# Substitutions in a minibinder against a DUF4143 protein

How can a small helical protein cover a surface where greasy side chains lie among acids, bases and exposed backbone? Burying the former is usually favorable, but polar groups stripped of water need new partners. This was the problem posed by a largely helical site on the DUF4143 domain-containing protein of *Candidatus* Methanarcanum hacksteinii.

Target sequence: MERKGIQYPDVLNKIFDMLSSAIGSLTNPYRMQCSIRTKGLDVGWNTVSEYVGHLEDAFLFEESKRFDIRGKDYIDTPSKYYSTDLGIRNAKLGFRQDEYAHLMENAIYNELRYRGFAVDVGVIGIREYIDGKREYKQLEIDFVANKGDRRYYIQSAYHMDDDIKKEQEISPFLKLNDGFRKLVITGDDVPCHVNSMGITVMNVIDFMKNPFSLERM

Starting binder, 93 residues: GRRRRSREERADDILYDYQRKRGAYFKYLKDREADRAEAVRAFRARINFYAIFIESDPSVRDAVKRSLKQLLPFAEELDPDLAERIRDVLAGL

A model of the two together, with the target as the first chain:
Amino acid sequence: MERKGIQYPDVLNKIFDMLSSAIGSLTNPYRMQCSIRTKGLDVGWNTVSEYVGHLEDAFLFEESKRFDIRGKDYIDTPSKYYSTDLGIRNAKLGFRQDEYAHLMENAIYNELRYRGFAVDVGVIGIREYIDGKREYKQLEIDFVANKGDRRYYIQSAYHMDDDIKKEQEISPFLKLNDGFRKLVITGDDVPCHVNSMGITVMNVIDFMKNPFSLERM
Amino acid sequence: GRRRRSREERADDILYDYQRKRGAYFKYLKDREADRAEAVRAFRARINFYAIFIESDPSVRDAVKRSLKQLLPFAEELDPDLAERIRDVLAGL
Repeated sequence: MERKGIQYPDVLNKIFDMLSSAIGSLTNPYRMQCSIRTKGLDVGWNTVSEYVGHLEDAFLFEESKRFDIRGKDYIDTPSKYYSTDLGIRNAKLGFRQDEYAHLMENAIYNELRYRGFAVDVGVIGIREYIDGKREYKQLEIDFVANKGDRRYYIQSAYHMDDDIKKEQEISPFLKLNDGFRKLVITGDDVPCHVNSMGITVMNVIDFMKNPFSLERM
Repeated sequence: GRRRRSREERADDILYDYQRKRGAYFKYLKDREADRAEAVRAFRARINFYAIFIESDPSVRDAVKRSLKQLLPFAEELDPDLAERIRDVLAGL
């Protein structure tokens, strides 16, 4: 909209950097606009939204919207973004330092999309009683992958050697009763197996190297 | 220690496998578009954005070069003008 107040290359590059650094995290339009303005680019929300749309139209990023599994309805914001070019992301962020979990999560997303799945962020609303008071919270499943009549609930867990981490990844699965398959894809070097709760555990390289890895479970 | 090295080796394996499959991903995107003209438009925008990224941030030069080389065979199948554009950008690197 405001062509004279915005340099196309600078705005595009900063939005690309912002999305790259936020891979796998919930992101909303207000946060994106604030971040860009803090970096000295005075742009309106319409311009930020337009440039994010340009990156999506070029297949450089994909939005994964939140899906309320029990309500069977989409949640408009926030959502997650995934990169289709992890090489550029890693060049910008210094790949070796601290991004292995996000790299793995994004690689899993891309593999699911390559296999033809529609992929959403799963949300499960739950009710808890704390000190006799009702409280509402949401549990998250990294991927709800749909293709035809098939649906898979998938968690990305770079480490599974911590009991607290294991509980955080598995607990949302315990709230589902619709009979669809549940997987944890892990960075740990473990053979594919089904645990005592019927959840499949699979190494990420085994998942990615076999295009039929979900079908043979 | 060996545990930390093993985790770094697994992360490197993930990136290597992803990069190896990037060509198949571009083929998948090309084949899924119902409108060939729309696919051409999307890949042209992507190539132009790659050129912008190199100008704005030279540190991504090698990563962009790799991505363009992987895209080239699919661009040749889709639209010769896209392939020419990729070759022009690569020649400037």

All structures and binding changes here were computed, not measured. Each candidate carried one substitution and was compared with the current lead, initially the starting binder.

## 1. Arg7Gly

Arg7Gly is best thought of as neutral for predicted binding. In the binder's first helix, Arg7 had rested against target His159 and hydrogen-bonded to it. Glycine gave up these contacts but kept a backbone hydrogen bond to target Tyr158, suggesting that the side chain added little. The substitution was not retained.

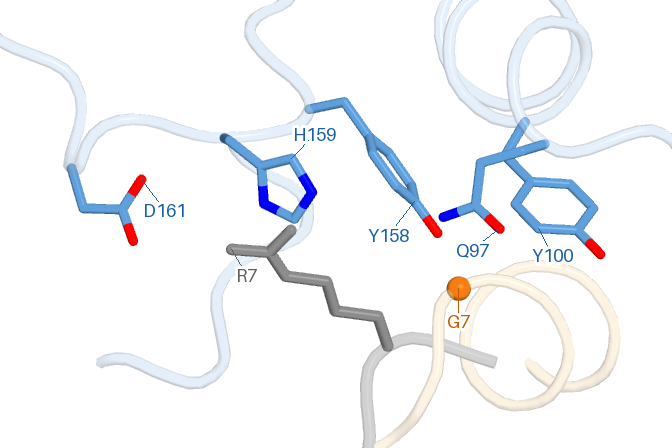
Arg7Gly near target Tyr158 and His159, with the old side chain in gray, the new residue in orange and target residues in blue. Dashes in these pictures mark polar contacts in a single prediction; the discussion ignores those that don't recur across predictions.

## 2. Arg32Thr

The Arg32Thr variant kept about the same predicted affinity. Arg32, late in the first helix, had placed its positive charge near target Arg113, whereas threonine made no lasting contact. Any relief from repulsion may have been offset as binder Tyr28 and Glu33 lost packing against the target. The current lead stood.

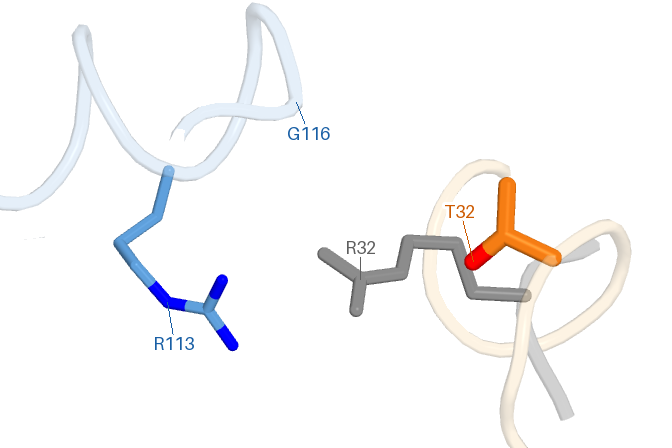
Arg32Thr beside target Arg113 and Gly116.

## 3. Phe43Tyr

With Phe43Tyr, the modelled association seemed to hold. Phe43, in the binder's second helix, had leaned against target Phe59, while the more polar tyrosine found no stable partner. That aromatic contact appeared dispensable, and the candidate was set aside.

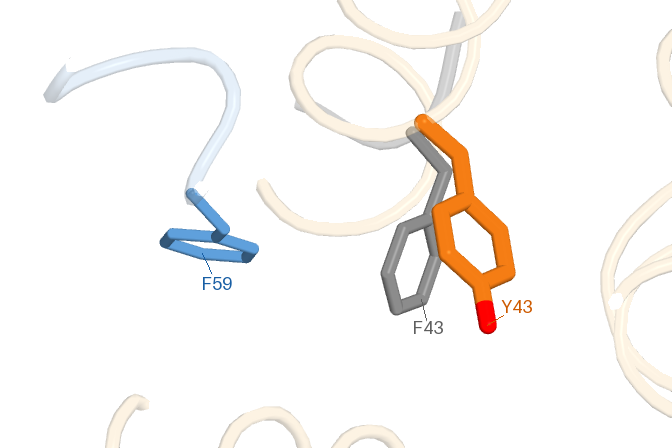
Phe43Tyr beside target Phe59.

## 4. Tyr28Leu

The binder with Tyr28Leu was expected to bind about as avidly as the current lead. The first-helix tyrosine had lain against target Arg113 and Tyr114 and hydrogen-bonded to the Arg113 backbone. Leucine only grazed Arg113, and the contacts do not explain why this cost so little. Tyrosine stayed.

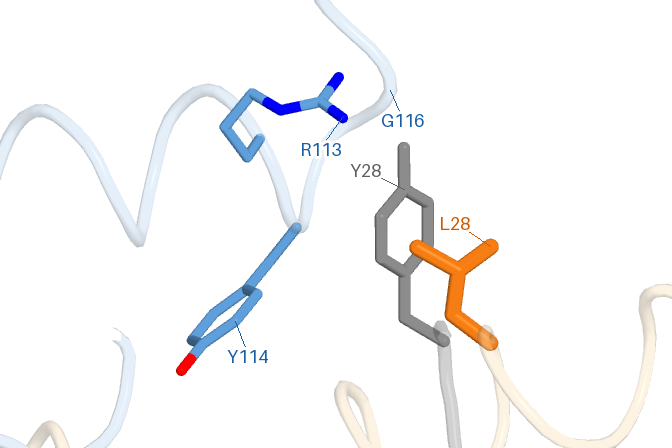
Tyr28Leu with target Arg113, Tyr114 and Gly116.

## 5. Tyr50Trp

When Tyr50Trp was introduced, the computed verdict was a large impairment of binding. Tyr50, in the second helix, had met both kinds of target chemistry, setting its ring against Leu60 and Ile88 while hydrogen-bonding to Asp85. Tryptophan kept the nonpolar contacts and reached target Phe16, but lost the hydrogen bond.

Extra hydrophobic surface probably could not repay depriving the carboxylate of a partner. The bulkier ring may also have disturbed the fit, since binder Arg10, Asp17 and Ile52 lost contacts. The candidate was rejected.

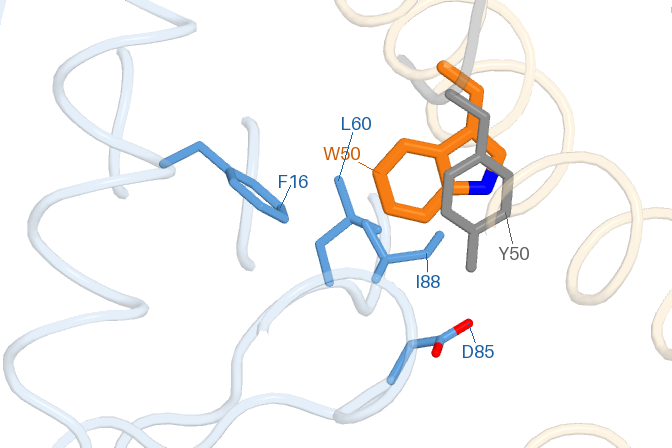
Tyr50Trp among target Phe16, Leu60, Asp85 and Ile88.

## 6. Leu29Pro

Leu29Pro amounted to a neutral substitution for predicted binding. Leu29, in the first helix, had touched target Phe59, but proline held no steady contact. Proline tends to distort helices, and the binder shifted on the target. Its Arg7 and Arg10 lost hydrogen bonds, while Lys27, Ala42 and Arg46 gained packing that may have compensated. The current lead was unchanged.

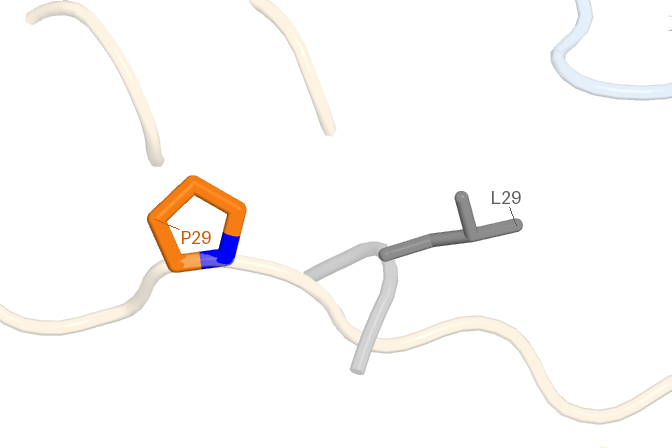
Leu29Pro, with the old binder superimposed on the new pose.

## 7. Arg46Asn

The Arg46Asn variant lost predicted affinity. From the second helix, Arg46 had stretched along target Ala58 and Leu60, hydrogen-bonding to Thr84 and the backbone of Phe59. Asparagine managed only a hydrogen bond to the Ala58 backbone. It was probably too short to span the same groups, and it was not carried forward.

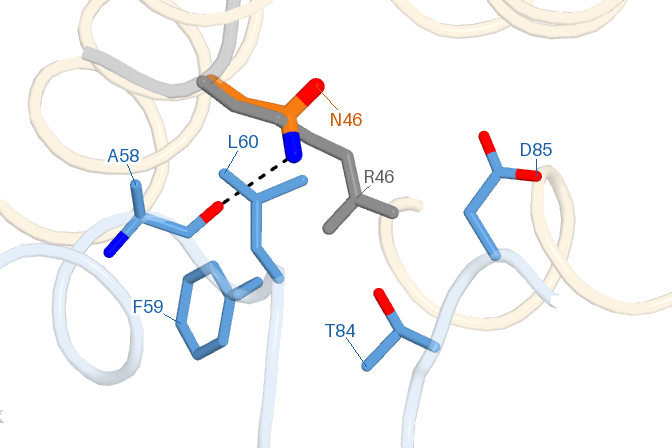
Arg46Asn with target Ala58, Phe59, Leu60 and Thr84.

## 8. Arg46Val

With Arg46Val, the modelled association seemed to deteriorate sharply. Valine touched target Ala58 but replaced none of arginine's hydrogen bonds, and binder Phe49, Ile52 and Phe53 lost some packing further along the helix. Alongside the smaller penalty for asparagine, this suggested that both reach and hydrogen bonding mattered here. Arginine remained.

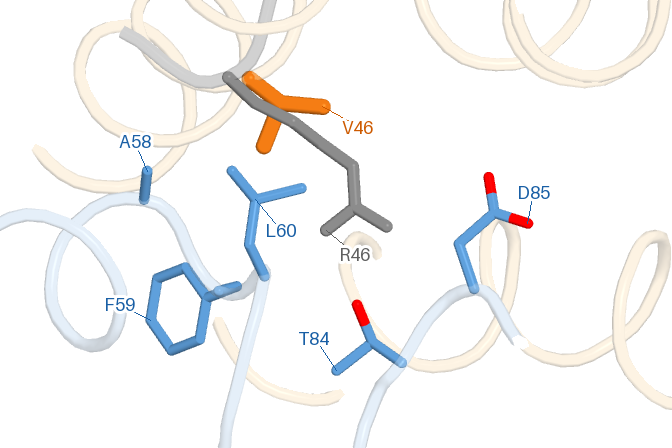
Arg46Val with target Ala58, Phe59, Leu60 and Thr84.

## 9. Ala45Lys

The binder with Ala45Lys was predicted to bind more avidly than the current lead. Alanine, in the second helix, had contacted only target Ala58. Lysine preserved that contact and added a salt bridge to target Asp57, while binder Phe53 gained a contact with target Asn13. The benefit plausibly came from lysine's flexible hydrocarbon chain delivering a positive charge to an acid beyond alanine's reach. This candidate became the current lead.

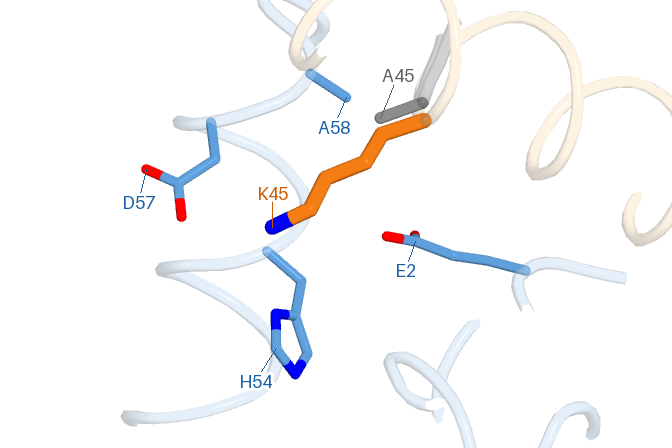
Ala45Lys near target His54, Asp57 and Ala58.

## 10. Ala24Gly

When Ala24Gly was added to the new lead, the computed verdict was essentially no change in binding. The first-helix alanine had set its methyl group against target Tyr114, which glycine scarcely reached. This small contact apparently mattered little, and the substitution was not kept.

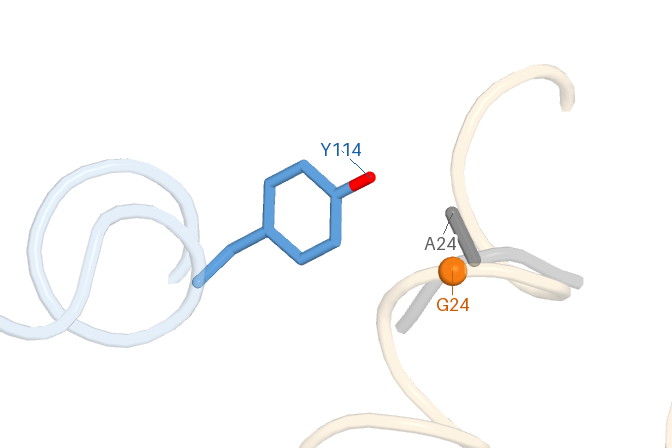
Ala24Gly beside target Tyr114.

## 11. Arg22Met

Arg22Met could be regarded as neutral for predicted binding. Arg22, in the first helix, had formed a salt bridge with target Asp85, and methionine simply lay against that residue. The charge pair may have been expendable because binder Tyr50 and Ser67 still offered the acid hydrogen bonds. The current lead kept its arginine.

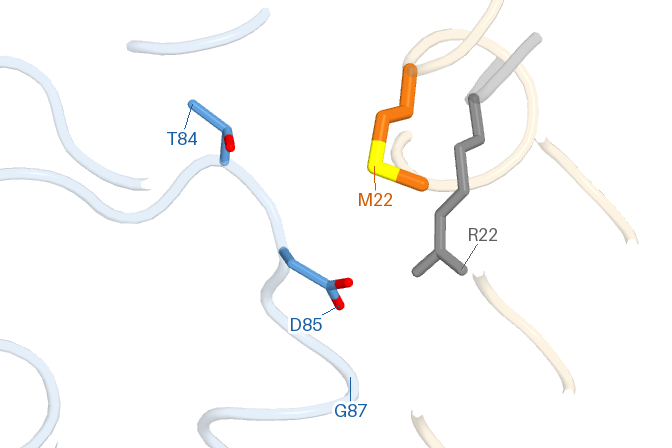
Arg22Met with target Thr84, Asp85 and Gly87.

## 12. Arg10Phe

The Arg10Phe variant gained predicted affinity. Early in the first helix, Arg10 had hydrogen-bonded to the backbone of target Gly187. Phenylalanine instead nestled among target Met104, Tyr158, Gly187 and Val204.

Covering this mostly nonpolar patch with a ring was probably worth more than a hydrogen bond that water could also supply, even though binder Arg7, Glu8 and Ile14 lost some packing. The candidate, now carrying Arg10Phe/Ala45Lys, became the current lead.

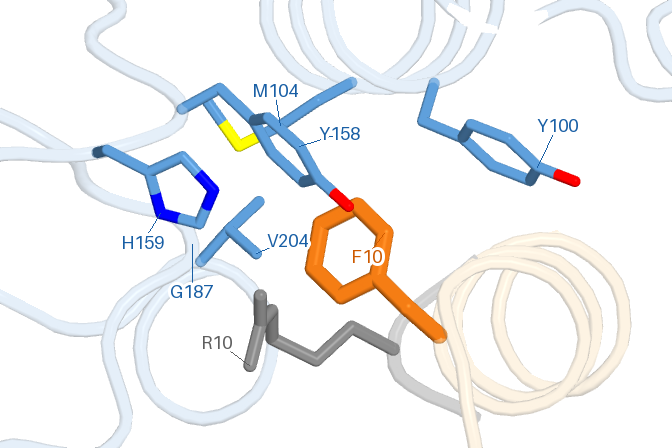
Arg10Phe among target Met104, Tyr158, Gly187 and Val204.

## 13. Asp57Asn

With Asp57Asn, the modelled association seemed to weaken greatly. The binder's Asp57, in the loop after the second helix, had formed a salt bridge with target Lys92 while lying near the like-charged target Asp17. Asparagine removed that repulsion, touched Lys92, and hydrogen-bonded to both Lys92 and target Asn13.

Because the side chains are so similar in shape, the lost charge was the likeliest cause, although contacts also rearranged elsewhere. The candidate was dropped.

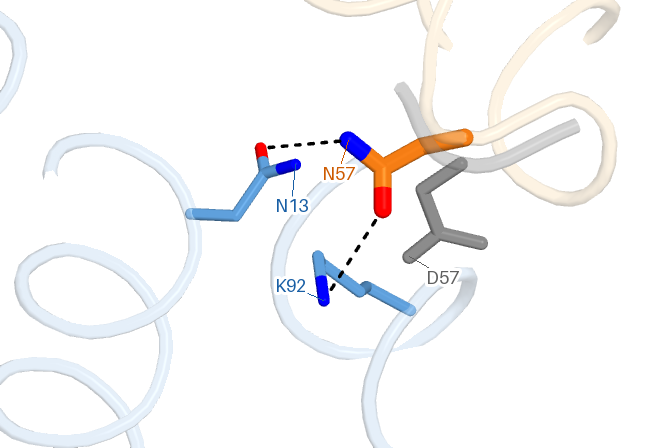
Binder Asp57Asn beside target Asn13 and Lys92.

## 14. Arg3Tyr

The binder with Arg3Tyr was expected to hold the target about as avidly as the current lead. Arg3, in the binder's N-terminal loop, had no persistent partner, and tyrosine merely brushed target Asp189. The position seemed too peripheral for the exchange to matter, and it was not adopted.

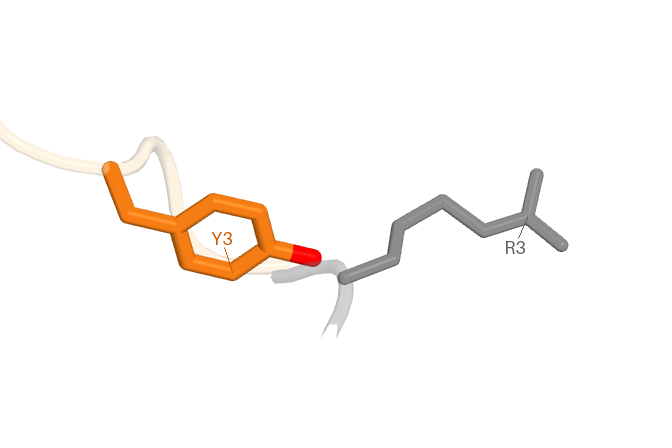
Arg3Tyr, with the old binder overlaid on the new pose.

## 15. Lys21Phe

When Lys21Phe was introduced, the computed verdict was impaired binding. From the first helix, Lys21 had formed a salt bridge with target Glu111, hydrogen-bonded to the Met208 backbone and rested against Tyr114. Phenylalanine made only glancing contact with target Asn110, and binder Phe10, Ile14 and Leu15 lost some packing. The ring apparently sacrificed well-matched polar interactions without finding a nonpolar patch in return. Lysine was retained.

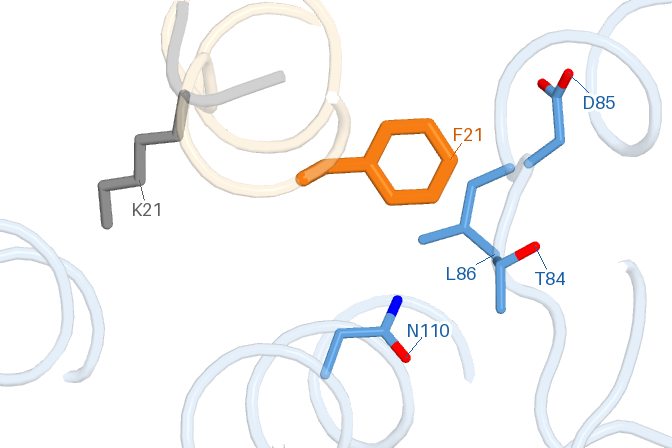
Lys21Phe near target Thr84, Asp85, Leu86 and Asn110, with the old binder overlaid on the new pose.

## What the predictions favor

The best design overall was Arg10Phe/Ala45Lys, which was predicted to bind better than the starting binder and had a confidently modelled interface.

Final sequence: GRRRRSREEFADDILYDYQRKRGAYFKYLKDREADRAEAVRAFRKRINFYAIFIESDPSVRDAVKRSLKQLLPFAEELDPDLAERIRDVLAGL

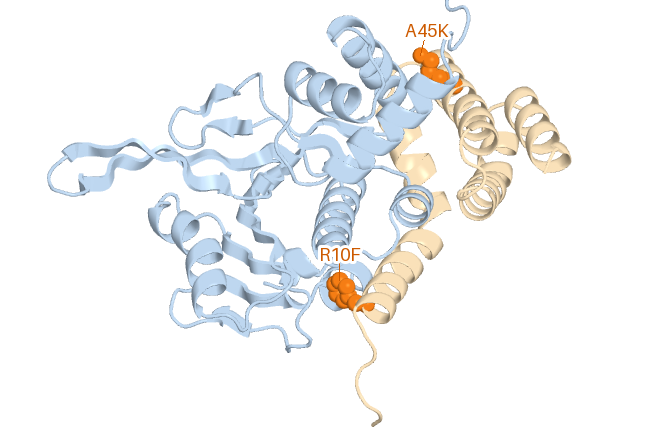
The final complex, with the target in pale blue, the binder in pale orange and the Arg10Phe/Ala45Lys side chains as orange spheres.

The predictions favor keeping the binder residues that appeared to anchor the interface through polar chemistry. Position 46 suits a long hydrogen-bond donor reaching target Thr84 and the Phe59 backbone, and position 50 a tyrosine that combines packing with a bond to target Asp85. Position 57 suits an acid facing target Lys92, and position 21 a lysine facing target Glu111. Around them, binder Ile14, Leu15, Tyr18, Phe49 and Phe53 covered hydrophobic surface, though none was varied.

The predictions also favor an aromatic ring at binder position 10, against target Met104, Tyr158 and Val204, and a positive charge at 45, beside target Asp57. The substitutions tried at binder positions 3, 7, 22, 24, 28, 29, 32 and 43 made little computed difference. The changes to avoid in the binder are shortening Arg46, neutralizing Asp57, enlarging Tyr50 at the cost of its hydrogen bond, and trading Lys21 for a nonpolar ring.